# Fitting a nanobody to a bacterial response regulator domain

The target, a bacterial response regulatory domain-containing protein, offers a patch of greasy side chains interspersed with acidic ones. Burying the greasy groups is favorable, but burying a carboxylate strips away its water, so a binder has to cover the patch while leaving its charges with suitable partners.

Target sequence: MLLSQKESLTILIIDDEHLILDIVSEMLNFLNHRAIVTSSAHDGIELFKQKRNEIDAIIVDLIMPDMNGKECYEELRKIDPHIPIVLSTGISDAGSKEGLKNLDVLGFLEKPYTLPQLESILNKIKTADS

Starting nanobody sequence: QVQLVESGGGLVQAGGSLRLSCAASGSISNFFLMGWYRQAPGKQREVVATSFDGGPIRYADSVKGRFTISRDNDKNTVDLQMNNLKPEDTADYYCRAVDYSSGGRLSDYWGQGTQVTVSS

In silico complex, binder last:
Amino acid sequence: MLLSQKESLTILIIDDEHLILDIVSEMLNFLNHRAIVTSSAHDGIELFKQKRNEIDAIIVDLIMPDMNGKECYEELRKIDPHIPIVLSTGISDAGSKEGLKNLDVLGFLEKPYTLPQLESILNKIKTADS
Amino acid sequence: QVQLVESGGGLVQAGGSLRLSCAASGSISNFFLMGWYRQAPGKQREVVATSFDGGPIRYADSVKGRFTISRDNDKNTVDLQMNNLKPEDTADYYCRAVDYSSGGRLSDYWGQGTQVTVSS
């Protein structure tokens, strides 16, 4: 694919909160996108290894019990150095984002993010124009 | 805490109309998501119509043009107007609301459901 715009994206969601997985899946479906959901960092990383070619982008939560989102990001980058990654956060000013500003991410989504916010960040993936 | 109670279900002939109502015990103006879902016998629950905060209303393809969701913040209700009903619309219909509290936690509320039967 050189300059074609993808109409439907497949997004891997990694978040330990099952309600978030359900809600984001519904948002993606209404945006005519597919969701693959995982409830732990370990399961998300393993699924990505298995289904890398099917996944267009990843949304990963920063705070998870088995592995924090930065650690998960680093593992995902070992698998694919270029896949678009969005970091999801529930803490806007609770701590410094110092360790996060050097990461190669498409952006951040602070929960609760809205349907337009999700659509806006995903539109960056769909355009090949630079 | 929010409680949701559905009403308005019943038996109707194909081509008819029904209006479902969902009454909330708390304010619905702050809900992240409000919507109607349905589950036919032996099938998985499916989305019918949802309204996300900050987003437009979305309808399942099977009901577009026939169903309309609306909110009344003064009455704390979310209604589903169902027109030109078909036998395949037969299902239990559930109201759902998702609230995002200031503690960073989502709260998921479901009604008990109201049955709609559409006869041919």
């Amino acid at each position: 694919m050189l300059l074609s715009q993808k109409e439907s994206l497949t997004i891997l969601i990694i978040d330990d909160e099952h309600l978030i997985l359900d809600i984001v899946s519904e948002m993606l479906n209404f945006l005519n996108h597919r969701a693959i959901v995982t409830s732990s960092a370990h399961d998300g990383i393993e699924l990505f290894k298995q289904k890398r070619n099917e996944i267009d982008a990843i949304i990963v939560d920063l705070i998870m019990p088995d592995m924090n989102g930065k650690e998960c990001y680093e593992e995902l980058r070992k698998i694919d150095p270029h896949i678009p990654i969005v970091l999801s956060t529930g803490i806007s000013d609770a701590g410094s984002k110092e360790g996060l500003k050097n990461l190669d991410v498409l952006g951040f989504l602070e929960k609760p993010y809205t349907l337009p916010q999700l659509e806006s960040i995903l539109n960056k993936i769909k355009t090949a124009d630079s | 805490q929010v409680q949701l109670v559905e009403s308005g279900g019943g038996l109707v002939q194909a081509g008819g109309s029904l209006r479902l109502s969902c009454a909330a015990s708390g304010s619905i103006s702050n809900f992240f998501l409000m919507g109607w879902y349905r589950q036919a016998p032996g099938k998985q629950r499916e989305v019918v119509a949802t309204s996300f905060d900050g987003g437009p209303i979305r309808y399942a393809d099977s009901v577009k043009g026939r169903f309309t969701i609306s909110r009344d913040n003064d009455k704390n209700t979310v209604d589903l107007q169902m027109n030109n009903l078909k036998p395949e619309d037969t299902a239990d219909y559930y109201c759902r609301a998702v609230d995002y509290s200031s503690g960073g936690r989502l709260s998921d509320y479901w009604g008990q459901g109201t049955q709609v039967t559409v006869s041919s």

All structures and binding effects here are computed estimates, which only experiments could confirm. Residues are numbered sequentially along each chain, without an antibody numbering scheme.

In the starting model, binder F32 in CDR1 rests against target I23, M27 and P112. In CDR2, F52 covers target E26, M27 and L115, while R58 lies on target F30. Framework Y37 hydrogen-bonds to target E26. From CDR3, R96 pairs with target D22 and E26, and V98, Y100, L106 and D108 reach toward the target's L19 and P112 region. Each mutant is built on the running best and compared with it.

## CDR2 and the helical face

Problem 1. Before F52Y and D108N go on an order sheet together, are they predicted to hurt binding?

Solution. Yes, predicted binding suffers badly. Binder F52 lies on target E26, M27 and L115, and CDR3 residue D108 touches target L19. With a hydroxyl added to the ring and the acid turned into an amide, the model finds no reliable placement for the nanobody. Neither edit can be blamed alone, and the starting design remains the running best.

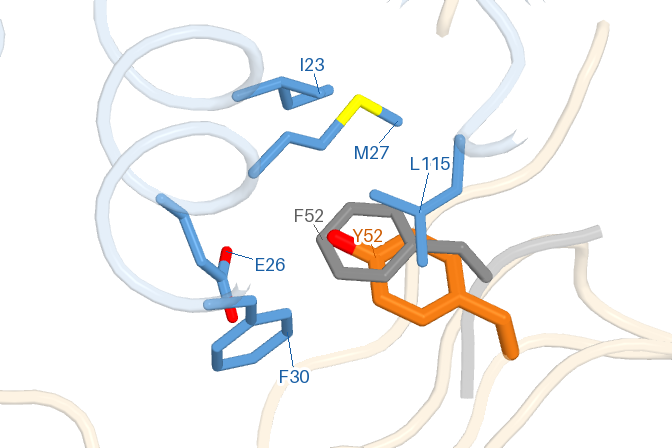
F52Y is shown near target I23, E26, M27, F30 and L115, with the old side chain gray, the new one orange and target residues blue. These views use one predicted model apiece and draw its polar contacts as dashes; the text goes by what most predictions agree on, which may be fewer bonds.

Problem 2. Is G54F, in CDR2, expected to increase affinity for the target?

Solution. No, a decrease is expected. Binder G54 only grazes target P116, and the phenylalanine mutant has no dependable binding mode. The ring may be too bulky here, or the loop may need a backbone shape that phenylalanine disfavors. The edit is dropped.

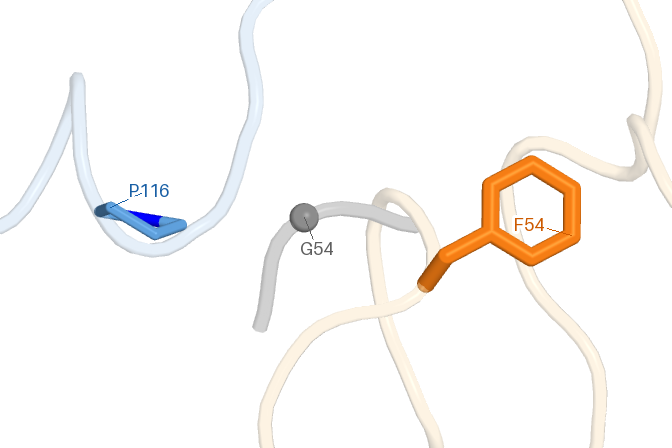
G54F is shown near target P116, with the mutant laid onto the earlier design's pose.

Problem 3. Does I57P, also in CDR2, make the nanobody a weaker binder in the model?

Solution. No, it is predicted to be a much stronger one. Neither isoleucine nor proline keeps a steady contact with the target, but other binder residues gain: V47 settles against target E26, T50 hydrogen-bonds to E26, and R58 reaches target L115. Proline restricts the backbone, so it plausibly holds this stretch in a shape that fits the site. This mutant becomes the running best.

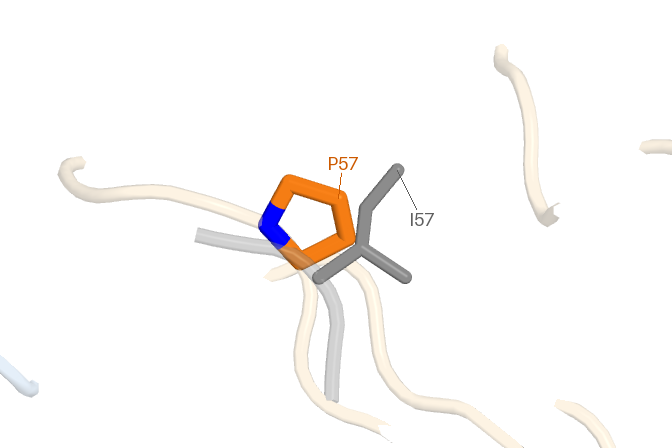
I57P is shown with no target residue close enough to be drawn.

Problem 4. Would ordering F32L with F52W mean a loss of predicted binding?

Solution. Yes, a large one. In the running best, binder F32 spans target I23, M27, P112 and Y113, while F52 covers M27, F30 and L115. Once the first shrinks and the second grows, no convincing complex emerges. Leucine may underfill its place, or tryptophan may crowd the helices. Both edits are left behind.

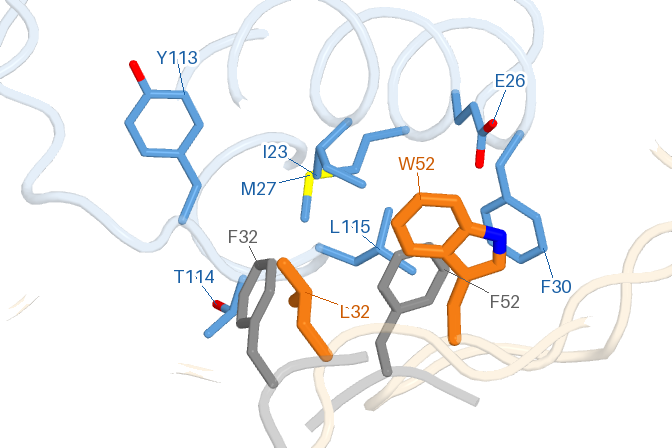
F52W and F32L are shown among target I23, E26, M27, F30, Y113 and L115.

Problem 5. Should we expect higher affinity from F52W, R58K and S107G together?

Solution. No, a steep drop is expected. Before the edits, binder F52 covers target M27, F30 and L115, R58 lies on F30 and L115 and forms a salt bridge with E119, and CDR3 residue S107 brushes L19. Afterward the model cannot place the binder with confidence. Tryptophan at 52 is shared with the previous mutant, which suggests it is too large, though it is never tested alone. The running best stands.

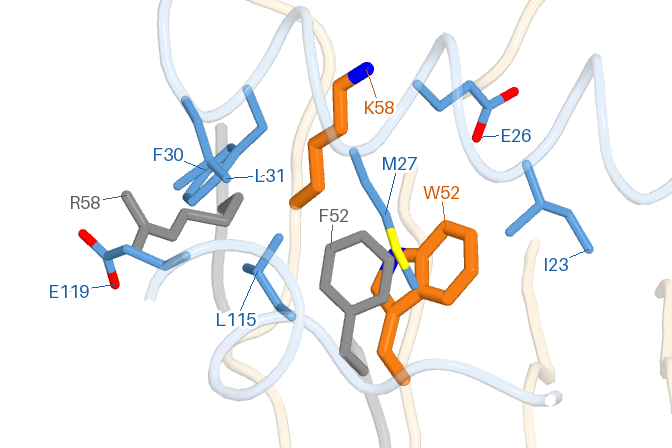
F52W and R58K are shown near target E26, M27, F30, L115 and E119.

Problem 6. Do T50S, F52Y and D108N together weaken modelled binding?

Solution. No, they strengthen it. Binder S50 keeps threonine's hydrogen bond to target E26 and its contact with F30, and N108 touches target L19 as the aspartate did. Y52 stays on target M27 and F30, gives up L115 in this model, and adds a hydrogen bond to E26. Supplying a donor to a partly covered carboxylate is a plausible source of the gain.

F52Y and D108N fared badly in the first mutant, so context matters: P57, S50 or both may let them fit. All three edits join the running best.

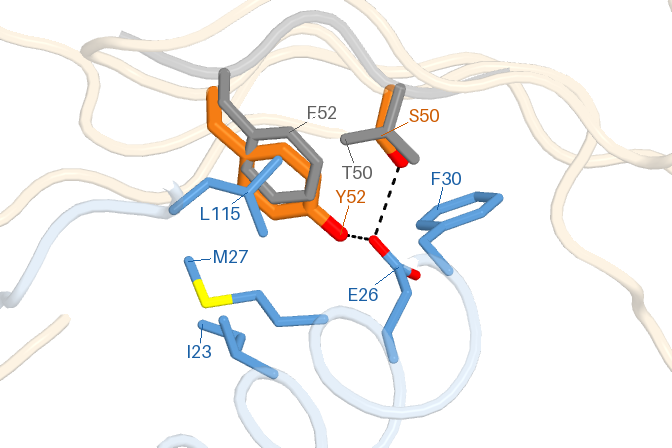
F52Y and T50S are shown near target I23, E26, M27, F30 and L115.

## CDR3 and the target's loops

Problem 7. If G103A and G104S are ordered as a pair, is binding predicted to suffer?

Solution. No, the pair is essentially neutral in the prediction. Binder G103 skims target S92, whereas A103 has no lasting contact. G104 has none either, and S104 just reaches target I91. Trading one marginal touch for another suggests that this part of CDR3 carries little of the interface. The glycines stay.

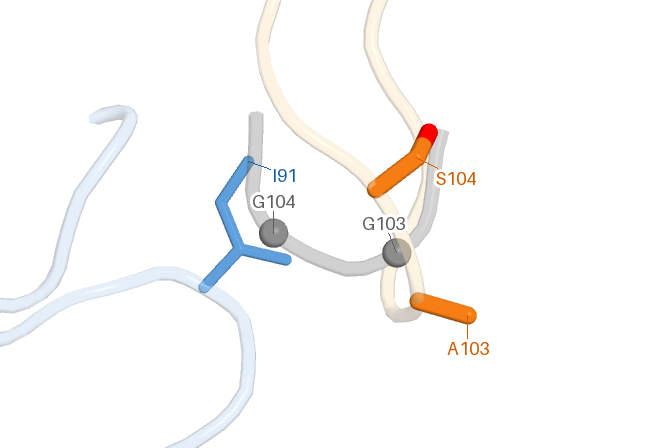
G104S and G103A are shown near target I91.

Problem 8. Is Y100F expected to raise affinity?

Solution. No, little change is expected. Binder Y100 rests on target P112, and F100 rests on I91, K111 and P112. The hydroxyl appears dispensable, and the wider contact brings no clear benefit, so either ring seems to serve. The running best keeps Y100.

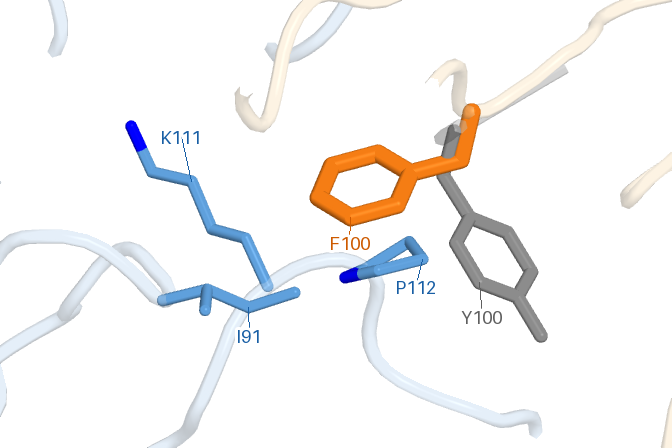
Y100F is shown beside target I91, K111 and P112.

Problem 9. Do R105Q and L106F make this a weaker predicted binder?

Solution. No, predicted binding is about the same. Binder R105 is in slight contact with target E17, which Q105 does not maintain. L106 sits against target L19 and I20 and makes a backbone hydrogen bond to E17. F106 extends the nonpolar contact to I23 and P112 but lacks that bond. The gains and losses may cancel, and neither edit is kept.

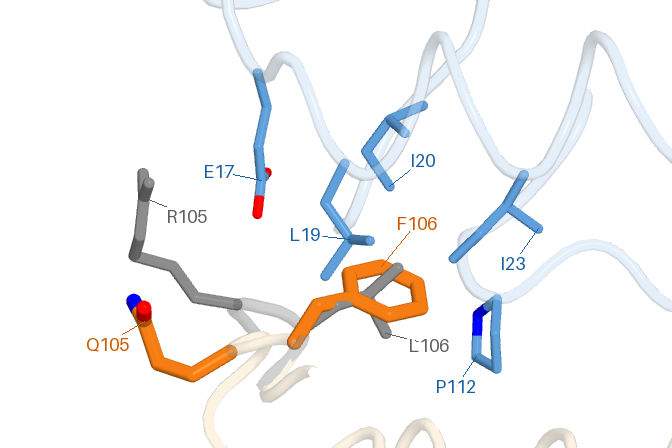
L106F and R105Q are shown near target E17, L19, I20, I23 and P112.

## The surface around target M27 and F30

Problem 10. Before ordering R58K with Y59L, both in CDR2, should we anticipate harm to binding?

Solution. No, the pair is predicted to help. Binder K58 lies along target F30 and L115 just as arginine does, and L59, like tyrosine, only grazes F30. These unchanged contacts do not explain the gain, nor can it be assigned to one edit. Both enter the running best.

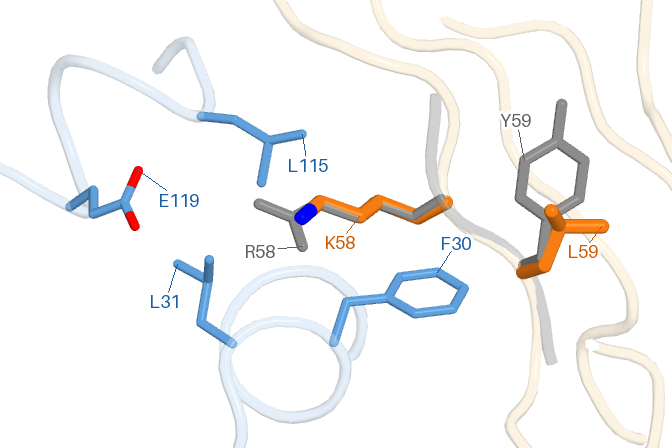
R58K and Y59L are shown near target F30, L31, L115 and E119.

Problem 11. Is an increase in affinity expected from F32G, Y52P and R105Q?

Solution. No, a large decrease is expected. In the running best, binder F32 covers target M27, P112 and Y113. Y52 hydrogen-bonds to target E26 and contacts M27, F30 and L115, while R105 now forms a salt bridge with E17. The mutant has no trustworthy pose. Removing both rings from around M27 is the likely cause, since R105Q appeared earlier in a neutral mutant. None of the edits is kept.

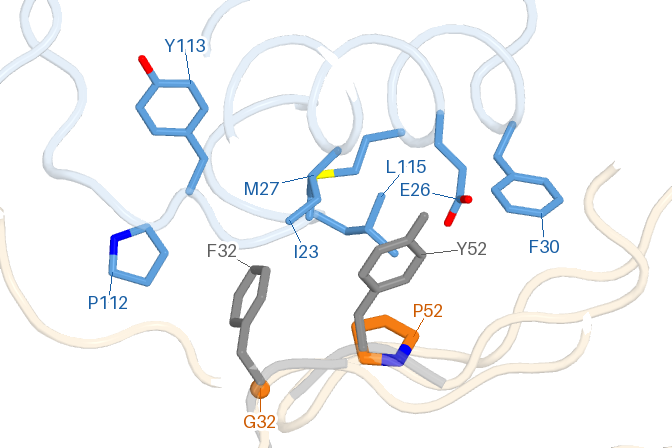
Y52P and F32G are shown near target E26, M27, F30, P112, Y113 and L115, with the mutant laid onto the earlier design's pose.

Problem 12. Do F32M, Y52F and D53T give a weaker binder in the model?

Solution. Yes, a much weaker one. Binder M32 touches target I23 and M27 but loses phenylalanine's hold on P112 and Y113. F52 retains the nonpolar contacts and meets target E26 without hydrogen-bonding to it. In CDR2, D53 brushes target T114, and T53 adds only faint contact with L115 and P116.

Elsewhere, binder V47 leaves target E26 and F30, and K58 leaves L115. The interface seems to loosen broadly, and the running best is unchanged.

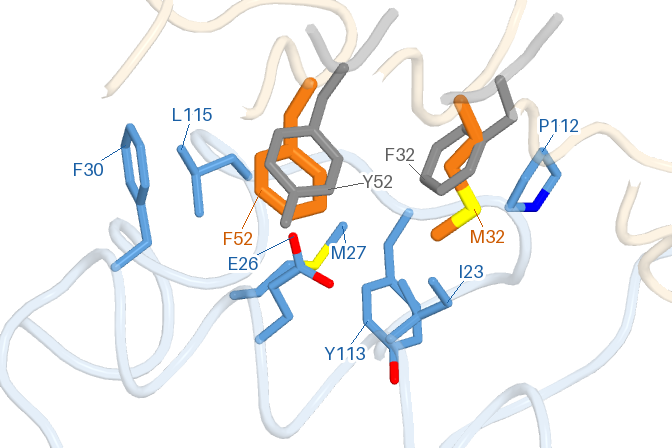
Y52F and F32M are shown among target I23, E26, M27, F30, P112, Y113 and L115.

Problem 13. Would an order for Y52F, G54P and K58R come at a predicted cost in binding?

Solution. Yes, predicted binding suffers. Binder F52 stays on target M27 and F30 but loses the E26 hydrogen bond and the L115 contact. P54 presses against target T114, where glycine only skims T114 and P116. R58 keeps lysine's contacts with target F30 and L115, and binder F32 gains target I23. The missing hydroxyl at 52, shared with the previous mutant, is a reasonable but unproven explanation. These edits are set aside.

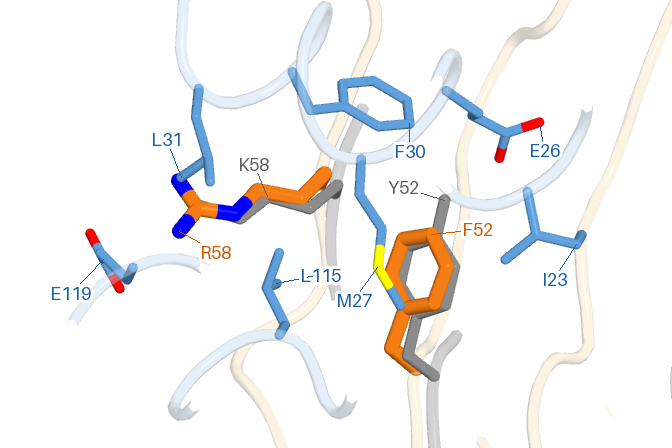
Y52F and K58R are shown near target E26, M27, F30, L115 and E119.

## The flanks of the site

Problem 14. Are K58L and L106I expected to increase affinity?

Solution. No, a decrease is expected. Binder L58 preserves lysine's contacts with target F30 and L115, although binder Y52 loses F30. In CDR3, I106 keeps only target L19, giving up leucine's contact with I20 and its backbone hydrogen bond to E17. Isoleucine branches closer to the backbone and may fit less well, but removing the charge at 58 could also contribute. Neither edit is carried forward.

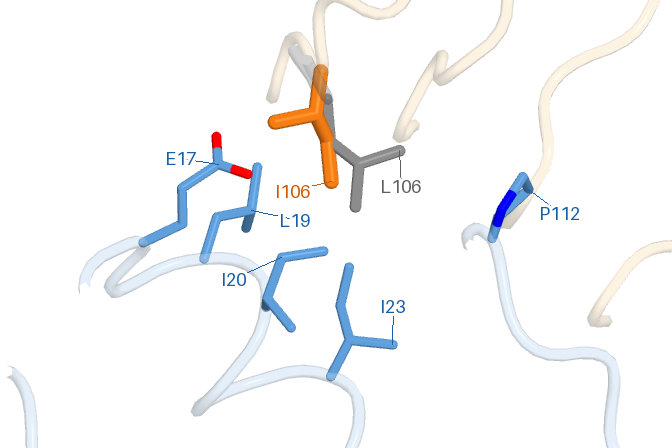
L106I is shown near target E17, L19, I20, I23 and P112.

Problem 15. Does R96Y, at the base of CDR3, weaken predicted binding?

Solution. Yes, greatly. Binder R96 forms a salt bridge with target D22, and with tyrosine in its place the model finds no credible complex. Because this is a single edit, the loss belongs to position 96. A neutral ring presumably cannot replace a flexible, positive side chain on this acidic stretch of helix. R96 stays.

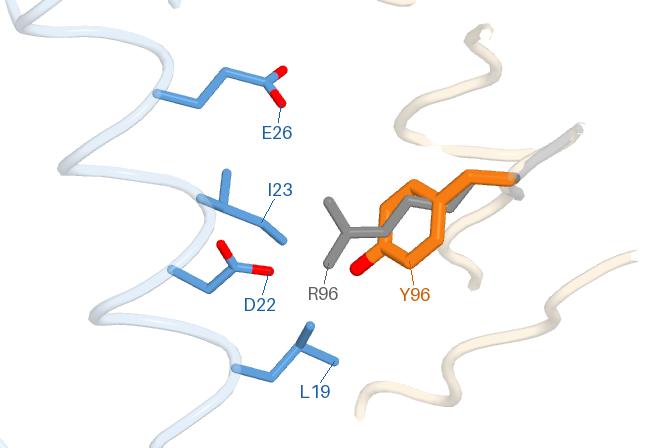
R96Y is shown near target L19, D22, I23 and E26, with the mutant laid onto the earlier design's pose.

## What this target wants

The best design overall is the mutant from Problem 10, which carries T50S, F52Y, I57P, R58K, Y59L and D108N. It is predicted to bind far better than the start, with a confidently modelled interface.

Final nanobody sequence: QVQLVESGGGLVQAGGSLRLSCAASGSISNFFLMGWYRQAPGKQREVVASSYDGGPPKLADSVKGRFTISRDNDKNTVDLQMNNLKPEDTADYYCRAVDYSSGGRLSNYWGQGTQVTVSS

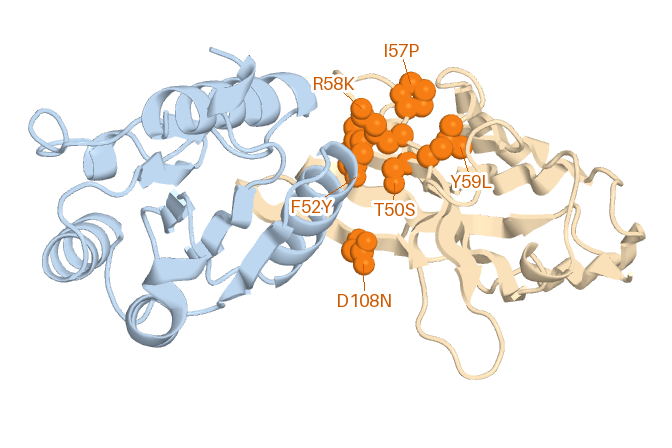
The whole final complex is shown with the target pale blue, the binder pale orange and the side chains that differ from the start as orange spheres.

The predictions favor aromatic cover for the nonpolar center, with binder F32 over target M27, P112 and Y113, and Y52 over M27, F30 and L115. They also favor partners for the target's acids: hydroxyls from binder Y37, S50 and Y52 for E26, and the positive charge of R96 for D22. Y52 does well only in designs that also carry S50 and P57. That proline gives the clearest single gain, apparently by shaping CDR2.

At the edges, the favored design lays binder K58 along target F30 and L115, L106 against L19 and I20, and R105 beside E17. Position 100 accepts tyrosine or phenylalanine near target P112, and 103 and 104 tolerate small side chains.

The predictions argue against tyrosine at binder position 96 and phenylalanine at 54. Less firmly, because the edits come in groups, they argue against replacing F32, putting tryptophan or proline at 52, removing the Y52 hydroxyl once it engages target E26, and pairing L58 with I106.